# Fitting a minibinder to the helical face of a hydroxylase domain

The surface covered by the binder was a helical patch on an aspartyl/asparaginyl/proline hydroxylase domain-containing protein from unclassified Verrucomicrobiota. A largely nonpolar center was bordered by charged and polar side chains, and the 63-residue binder laid its β-strands across it. All structures and effects on binding described here came from computational prediction, not from experiments.

Target sequence: MSFLNSNAFTFLYPLEDYWKEIRAEYDAMASSSVKWQEPIHNGKWDVIGFRFLDQDLPENKLRAPITSAICDSIPGIHTYGFSIMKPGCEIHPHVGYSNKVLRGHLGLYSNPHSALKVGEDIRGWKEGEVFVFDDTTLHSAWNRGETTRVILLFDFDKS

Starting binder sequence: MSVEVKVGDATIKVTVEDSDPDSEVTGNKYYFKDGKLIVNLSYTVKGIVYKIEVVLPLRKRDV

Predicted starting complex, target first:
């Protein structure tokens, strides 16, 4: 089972309740994105980080108070930020570093030509919908559409 | 100095203190009260302490 439903993680419900406000915070700071530094993509993957491996980035967090508040209420939260795939983005197959962490995505902007593959399962994003997966399973992503795909990405403890 | 704003159903209160040492908040503080998620955060940026309270009424049925 590659994808888990948000119904198993009720503490994620506020993300779906306030997804429009989260998207508005992204819209207001979209120009602050930076290229993701790992060489697992084709140069078209940007991020806006708020927390990375248990370290806060407070200048960004101040600009996104609703996003930060909800994510900081997630038990065991380690990392979260906006993940931005420009048109033509390819994120190559890779695995995450820890089997003690789950990854969630909240769709903010999507198109039918963008997708995430986890193991043998492929899905796209729906605006306002959260899903969770174990990123130690081989996964890759792409945006073959003409519009930018934006999600909130977050990592939190399994349990 | 403090400012309070509403964004949708959320309420955000920001208090700025430019001479405060380390905040009493050393992590995320959140609790639930009267059907609301209440989150209190404190950040120090360039010597200025920002204390932020976000109040989020929770939706019960429209999920």
């Amino acid at each position: 089972m590659s994808f888990l439903n948000s119904n198993a993680f009720t503490f994620l419900y506020p993300l779906e309740d306030y997804w429009k406000e989260i998207r508005a915070e992204y819209d207001a700071m979209a120009s602050s994105s930076v290229k993701w530094q790992e060489p697992i993509h084709n140069g078209k993957w940007d991020v806006i980080g708020f927390r990375f491996l248990d370290q806060d980035l407070p200048e960004n967090k101040l600009r996104a108070p609703i996003t930060s508040a909800i994510c900081d209420s997630i038990p065991g939260i380690h990392t979260y930020g906006f993940s931005i795939m420009k048109p033509g983005c390819e994120i190559h197959p890779h695995v995450g570093y820890s089997n003690k962490v789950l990854r969630g995505h909240l769709g903010l902007y999507s198109n039918p030509h963008s997708a995430l593959k986890v193991g043998e399962d492929i899905r796209g994003w729906k605006e306002g919908e959260v899903f969770v997966f174990d990123d130690t399973t081989l996964h890759s992503a792409w945006n073959r559409g003409e519009t930018t795909r934006v999600i909130l990405l977050f990592d939190f403890d399994k349990s | 100095m403090s400012v309070e704003v509403k964004v949708g159903d959320a309420t955000i209160k920001v208090t700025v203190e430019d001479s405060d040492p380390d905040s009493e908040v050393t992590g995320n503080k959140y609790y639930f009260k009267d059907g609301k998620l209440i989150v209190n955060l404190s950040y120090t940026v360039k010597g200025i302490v920002y204390k932020i309270e976000v109040v989020l009424p929770l939706r019960k049925r429209d999920v």

Every mutation was made in the binder. Each variant was built from, and compared with, the running best, initially the starting design.

## Variant 1

The combination p.Ile12Trp, p.Tyr50Met and p.Leu58Asn was predicted to be strongly deleterious. Binder Ile12 had rested on target Pro65 and Ile66, and Tyr50 on target Leu62. The variant could not be placed reliably, perhaps because tryptophan was too bulky to lie against the helix.

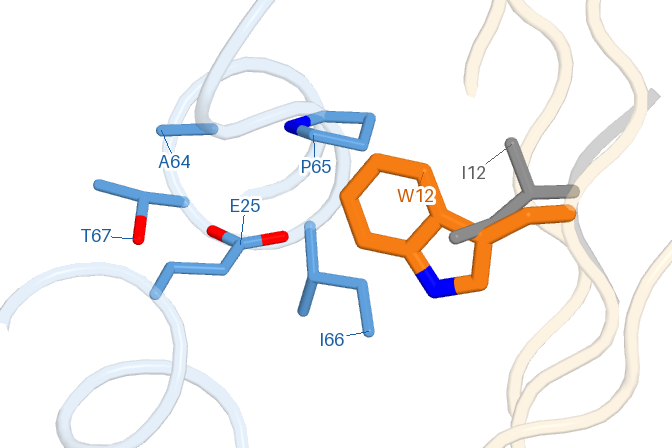
Position 12 near target Pro65 and Ile66, with p.Ile12Trp overlaid on the earlier pose; in close-ups, old side chains are gray, new ones orange and target residues blue. Dashes in these pictures mark polar contacts in a single prediction; a bond that most other predictions lack is treated as absent in the text.

## Variant 2

With p.Asn28His, p.Val45Phe and p.Tyr50Asn, predicted affinity fell sharply. Binder Val45 and Tyr50 had both covered target Leu62, while Asn28 had touched target Asp72. No dependable pose emerged; a small, polar asparagine may have been a poor cover for leucine.

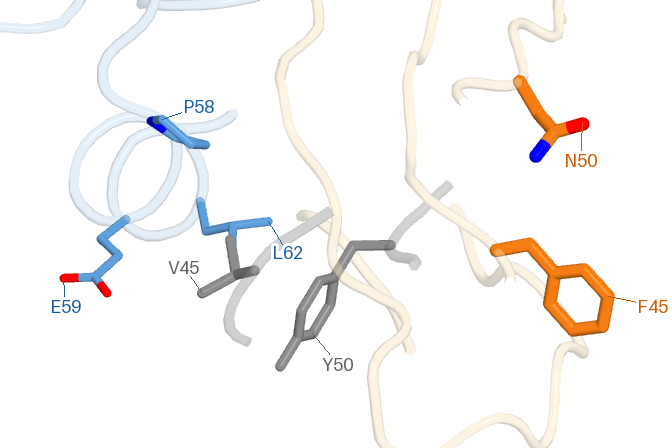
The mutations p.Val45Phe and p.Tyr50Asn, overlaid on the earlier pose beside target Pro58, Glu59 and Leu62.

## Variant 3

Together, p.Tyr30Phe, p.Tyr43Phe, p.Lys46Asn and p.Tyr50Asn were predicted to impair binding severely. The binder adopted a different pose, in which residue 30 left target Ser73 for the stretch from Lys61 to Ala69. Binder residues 43 and 50, formerly against target Leu62, no longer made lasting contact.

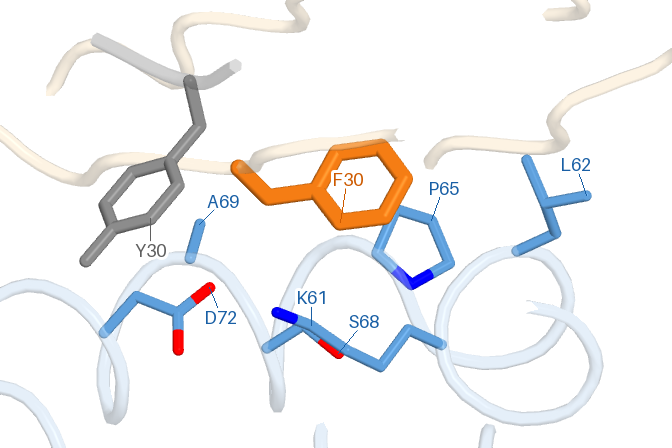
The p.Tyr30Phe site near target Lys61, Leu62, Pro65 and Ala69, with the old binder superimposed on the new pose.

## Variant 4

Predicted affinity was far lower with p.Ile12Phe, p.Leu37Thr, p.Val39Tyr and p.Tyr50Leu. Binder Leu37 had spanned target Pro14 and Ser73, and Val39 had sat on target Ala69. The model found no convincing arrangement. Aromatic rings at positions 12 and 39 may have held the sheet away from the helix.

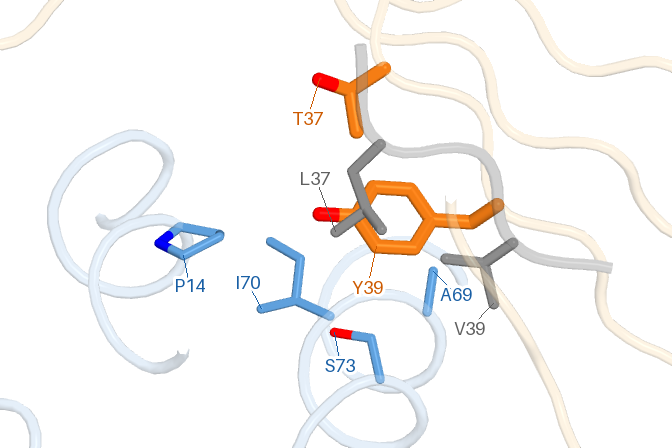
The mutations p.Val39Tyr and p.Leu37Thr with target Pro14, Ala69, Ile70 and Ser73.

## Variant 5

The set p.Asp9Lys, p.Leu41Met and p.Val45Ile was predicted to be beneficial. On strand 4, Met41 kept leucine's contacts with target Ser68 and Ala69 but not Asp72, while Ile45 retained target Pro58, Glu59 and Leu62. Binder Tyr43 gained a hydrogen bond to target Lys61, and binder Ile52 reached target Leu62. Loop residue 9 still only grazed target Tyr18.

Modest reshaping of nonpolar side chains may have seated the sheet better, although no single mutation could be credited. All three were carried forward in the new running best.

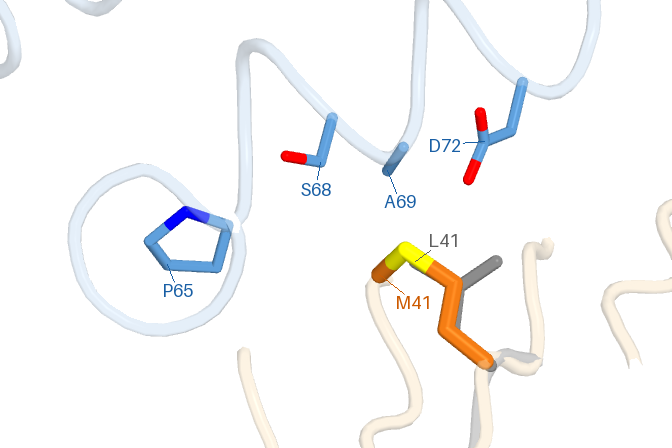
The p.Leu41Met mutation beside target Pro65, Ser68, Ala69 and Asp72.

## Variant 6

Introducing p.Asn28Tyr, p.Ile45His and p.Pro57Ile lowered predicted affinity greatly. In the running best, Asn28 hydrogen-bonded to target Asp72, and the Pro57 backbone to target Tyr18. Without a reliable pose, the damage could not be located, though histidine was a more polar neighbor for target Leu62 than isoleucine.

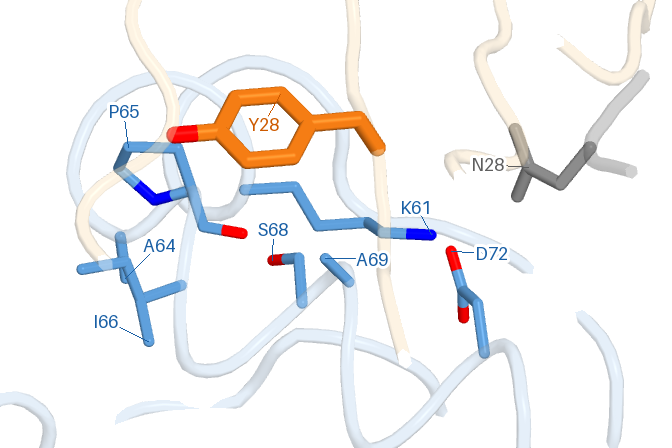
The p.Asn28Tyr mutation, overlaid on the earlier pose near target Lys61, Ser68 and Asp72.

## Variant 7

The mutations p.Asn28Met, p.Tyr50Leu, p.Pro57Glu and p.Asp62Pro were predicted to impair binding. Binder Met28 touched target Asp72 but had no side-chain donor to preserve the hydrogen bond. Binder Leu50 still met target Leu62, and Glu57 kept the backbone bond to target Tyr18. The link from binder Tyr43 to target Lys61 also disappeared, so weaker polar pairing was a plausible cause.

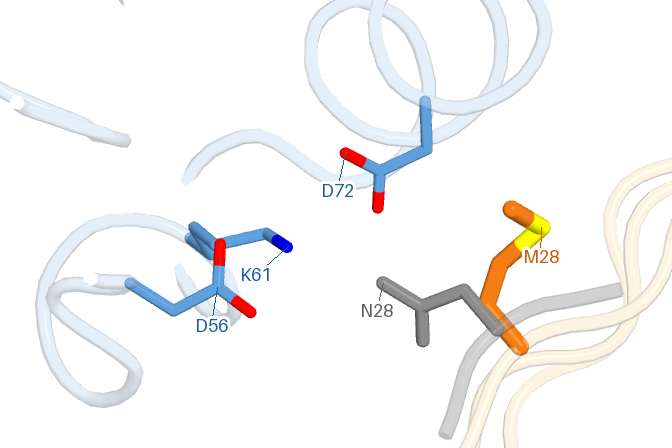
The p.Asn28Met mutation with target Asp56, Lys61 and Asp72.

## Variant 8

Predicted affinity fell with p.Asn28Tyr, p.Ile45Trp and p.Pro57Tyr. Each aromatic residue kept its predecessor's partners, but Tyr28 did not hydrogen-bond to target Asp72. Binder Tyr43 lost its bond to target Lys61, and binder Ile52 left target Leu62. The added bulk apparently disturbed neighbors without reaching anything new.

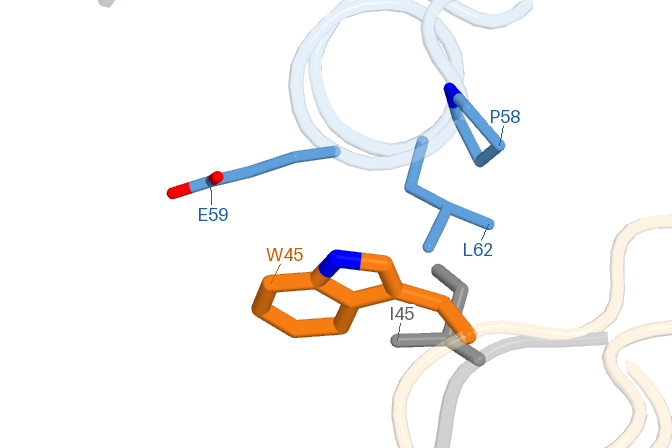
The p.Ile45Trp mutation against target Pro58, Glu59 and Leu62.

## Variant 9

A large drop in predicted affinity followed p.Tyr30Asp, p.Val39Ile and p.Leu56His, and the pose became uncertain. Binder Leu56 had nestled against target Tyr18 and Ile70, a nonpolar site probably ill suited to histidine. Binder Asp30 also replaced a ring on target Ser73 with a negative charge, possibly unwelcome near target Asp72.

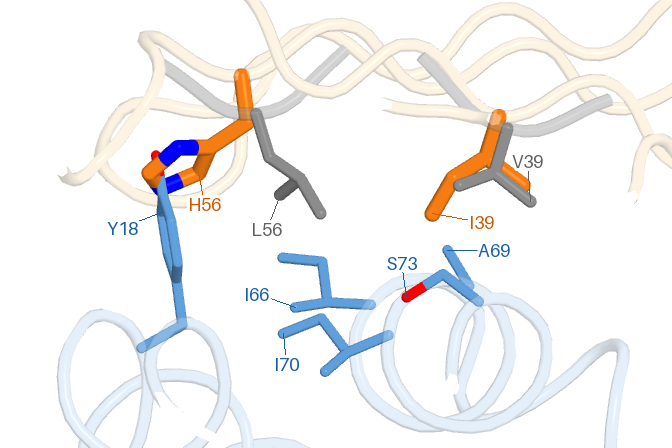
The mutations p.Leu56His and p.Val39Ile, overlaid on the earlier pose near target Tyr18, Ala69 and Ile70.

## Variant 10

The group p.Lys6Glu, p.Asn28Thr, p.Met41Leu and p.Ile45Val was predicted to be highly deleterious, with no trustworthy pose. It reversed the strand 4 mutations of variant 5 and altered the partner of target Asp72. Binder Lys6 had made no lasting target contact. The earlier contacts did not explain so large a loss.

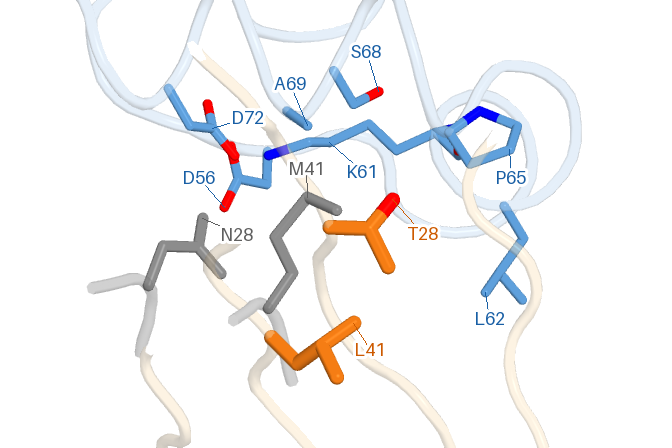
The mutations p.Asn28Thr and p.Met41Leu, overlaid on the earlier pose near target Ser68, Ala69 and Asp72.

## Variant 11

With p.Tyr43Arg, p.Ile45Thr, p.Leu56Phe and p.Arg59Lys, predicted affinity was much lower. Binder Phe56 added contacts with target Ile66 and Ala69, and Lys59 kept the backbone bond to target Asp17. However, Arg43 lost target Pro58 and Lys61, Thr45 disengaged, and binder Tyr50 left target Leu62. Losses at that end of the interface seemingly outweighed the local gain.

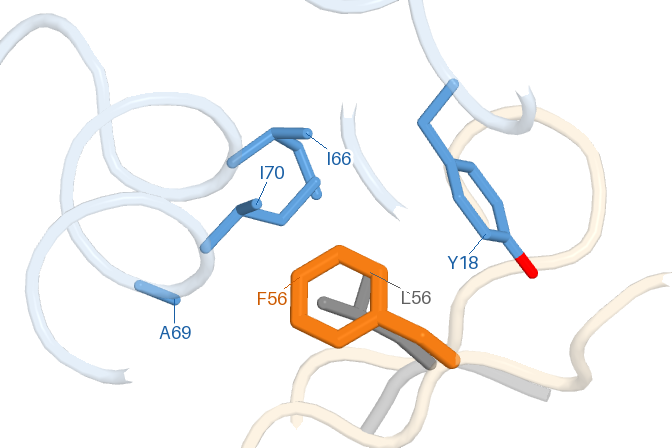
The p.Leu56Phe mutation among target Tyr18, Ile66, Ala69 and Ile70.

## Variant 12

Combining p.Leu37Glu, p.Met41Val and p.Arg61Tyr was predicted to impair binding greatly. Binder Arg61, in the terminal loop, had lain against target Tyr13 and formed a salt bridge with Asp17, which neutral tyrosine could not reproduce. Binder Glu37 put a charge where leucine had covered target Pro14. Either might have contributed to the lack of a settled pose.

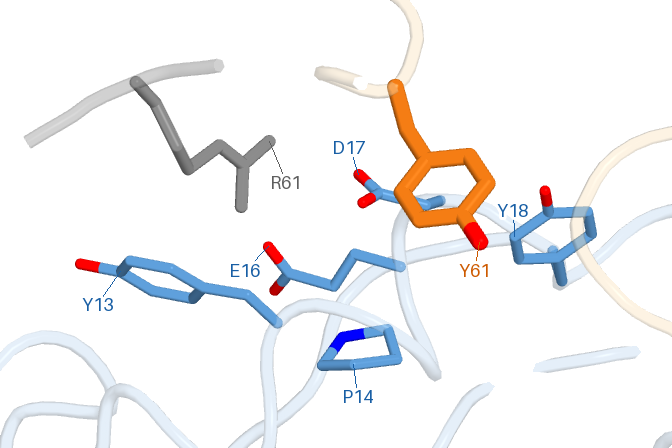
The p.Arg61Tyr mutation, overlaid on the earlier pose near target Tyr13, Pro14 and Asp17.

## Variant 13

Predicted affinity dropped steeply with p.Val7Leu, p.Pro57Glu, p.Arg61Ala and p.Asp62Leu, and no credible complex emerged. Binder Val7 had touched target Ile66. Removing binder Arg61 and adding Glu57 made the binder more negative near target Asp17, probably an unfavorable shift.

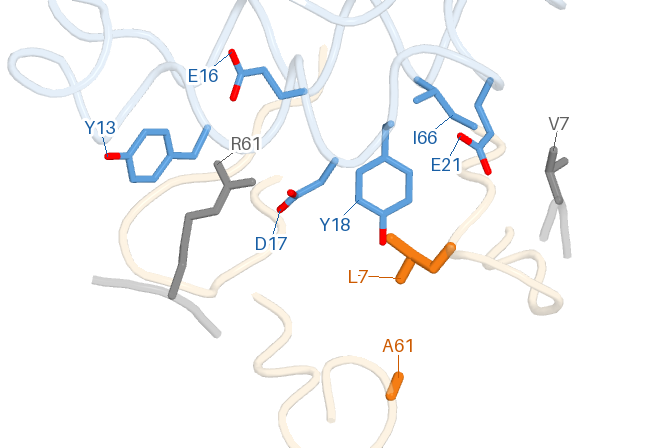
The mutations p.Arg61Ala and p.Val7Leu, overlaid on the earlier pose near target Tyr13, Asp17 and Ile66.

## Variant 14

The mutations p.Val7Ser, p.Val25Ser, p.Asn28Thr and p.Thr44Ile were predicted to improve binding. On strand 3, Thr28 preserved the hydrogen bond to target Asp72, and nearby Tyr30 gained one to the backbone of target Ser73. Binder Ser7 only brushed target Glu21 and Ile66, while residues 25 and 44 stayed clear of the target. Binder Tyr43 lost its bond to target Lys61, and both it and Ile45 left target Leu62.

Threonine favors β-strands and may have steadied this edge, but its presence in variant 10 showed that it was no guarantee. This variant became the running best, with all four mutations retained.

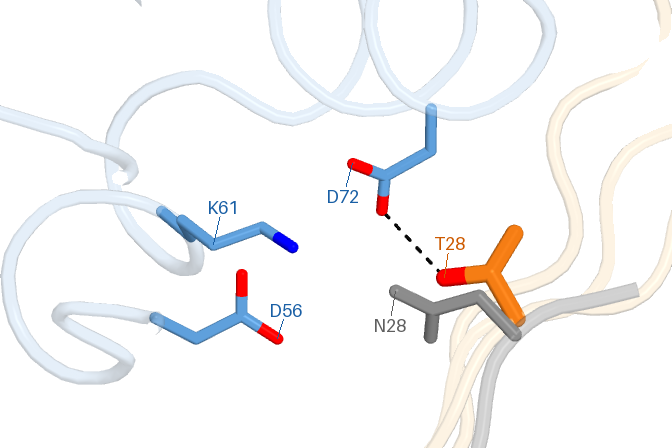
The p.Asn28Thr mutation with target Asp56, Lys61 and Asp72.

## Variant 15

Restoring starting residues through p.Lys9Asp, p.Thr28Asn, p.Met41Leu and p.Ile45Val was predicted to be deleterious. Binder Leu41 regained target Asp72, and Val45 regained target Leu62. However, binder Tyr30 lost its hydrogen bond to target Ser73, and Ala10 and Ile52 lost target Ile66 and Leu62, respectively. The result supported the replaced residues as a group.

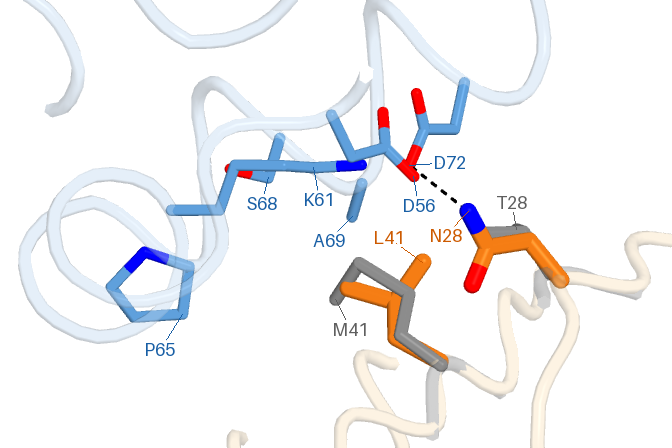
The mutations p.Met41Leu and p.Thr28Asn near target Ser68, Ala69 and Asp72.

## Variant 16

The trio p.Met1Gly, p.Pro21Asp and p.Tyr43Phe was predicted to be roughly neutral. Binder positions 1 and 21 lay outside the interface. Binder Phe43 kept target Pro58 and Lys61 and added Leu62, suggesting that the ring mattered more than its hydroxyl. The running best was unchanged.

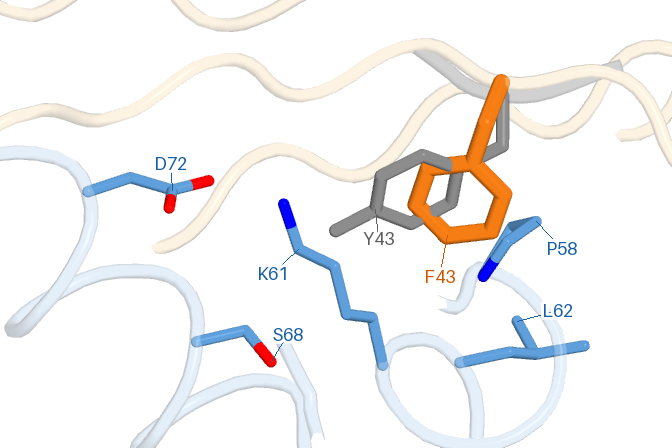
The p.Tyr43Phe mutation beside target Pro58, Lys61 and Leu62.

## Variant 17

Predicted affinity was lower with p.Ala10Lys, p.Lys46Arg and p.Pro57Tyr. Binder Lys10 and Arg46 formed salt bridges with target Glu21 and Glu59, respectively, but position 10 gave up target Ile66. Binder Tyr57 kept the backbone bond to target Tyr18. Ion pairs at an interface's rim compete with water and may not have repaid the loss of nonpolar contact or proline's rigidity.

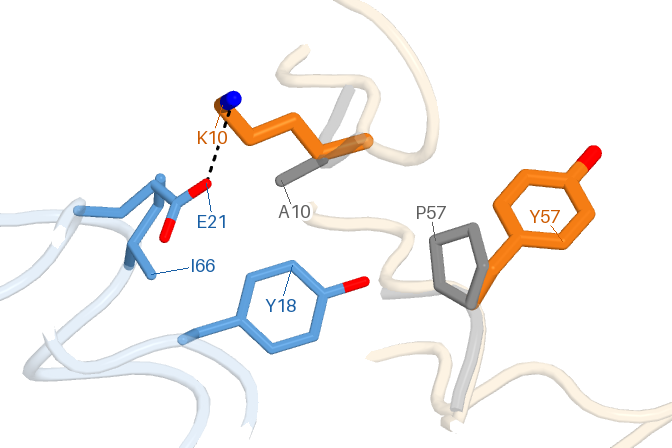
The mutations p.Ala10Lys and p.Pro57Tyr near target Tyr18, Glu21 and Ile66.

## What the target favored

Variant 14 was the best design overall. It combined its own mutations with those of variant 5 and had a confidently modelled interface and higher predicted affinity than the start.

Final binder sequence: MSVEVKSGKATIKVTVEDSDPDSESTGTKYYFKDGKLIVNMSYIIKGIVYKIEVVLPLRKRDV

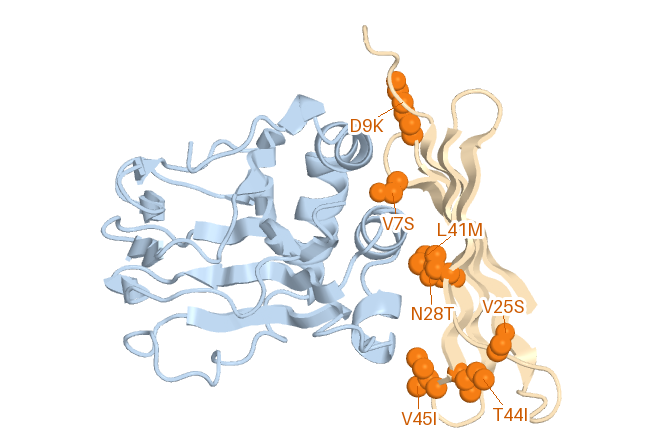
The final complex, with the target pale blue, the binder pale orange and side chains differing from the start shown as orange spheres.

Because mutations always came in groups, preferences at individual positions remained inferences. The predictions favored small or medium nonpolar side chains over the center: binder Ala10, Ile12, Val39, Met41, Val54 and Leu56 covered target Pro65, Ile66, Ala69 and Ile70, with Leu37 on target Pro14. Around target Pro58 and Leu62, they favored an aromatic ring at binder position 43, together with Ile45, Tyr50 and Ile52.

At the edges, the favored design offered a small hydrogen-bond donor at position 28 for target Asp72, Tyr30 for target Ser73, and Arg59 and Arg61 for target Asp17. Every variant replacing binder Tyr50, Pro57 or Arg61 had lower predicted affinity. The predictions also argued against large rings at binder positions 12, 28, 39 and 45, polar residues at 37 and 56, and trading nonpolar contact for peripheral salt bridges.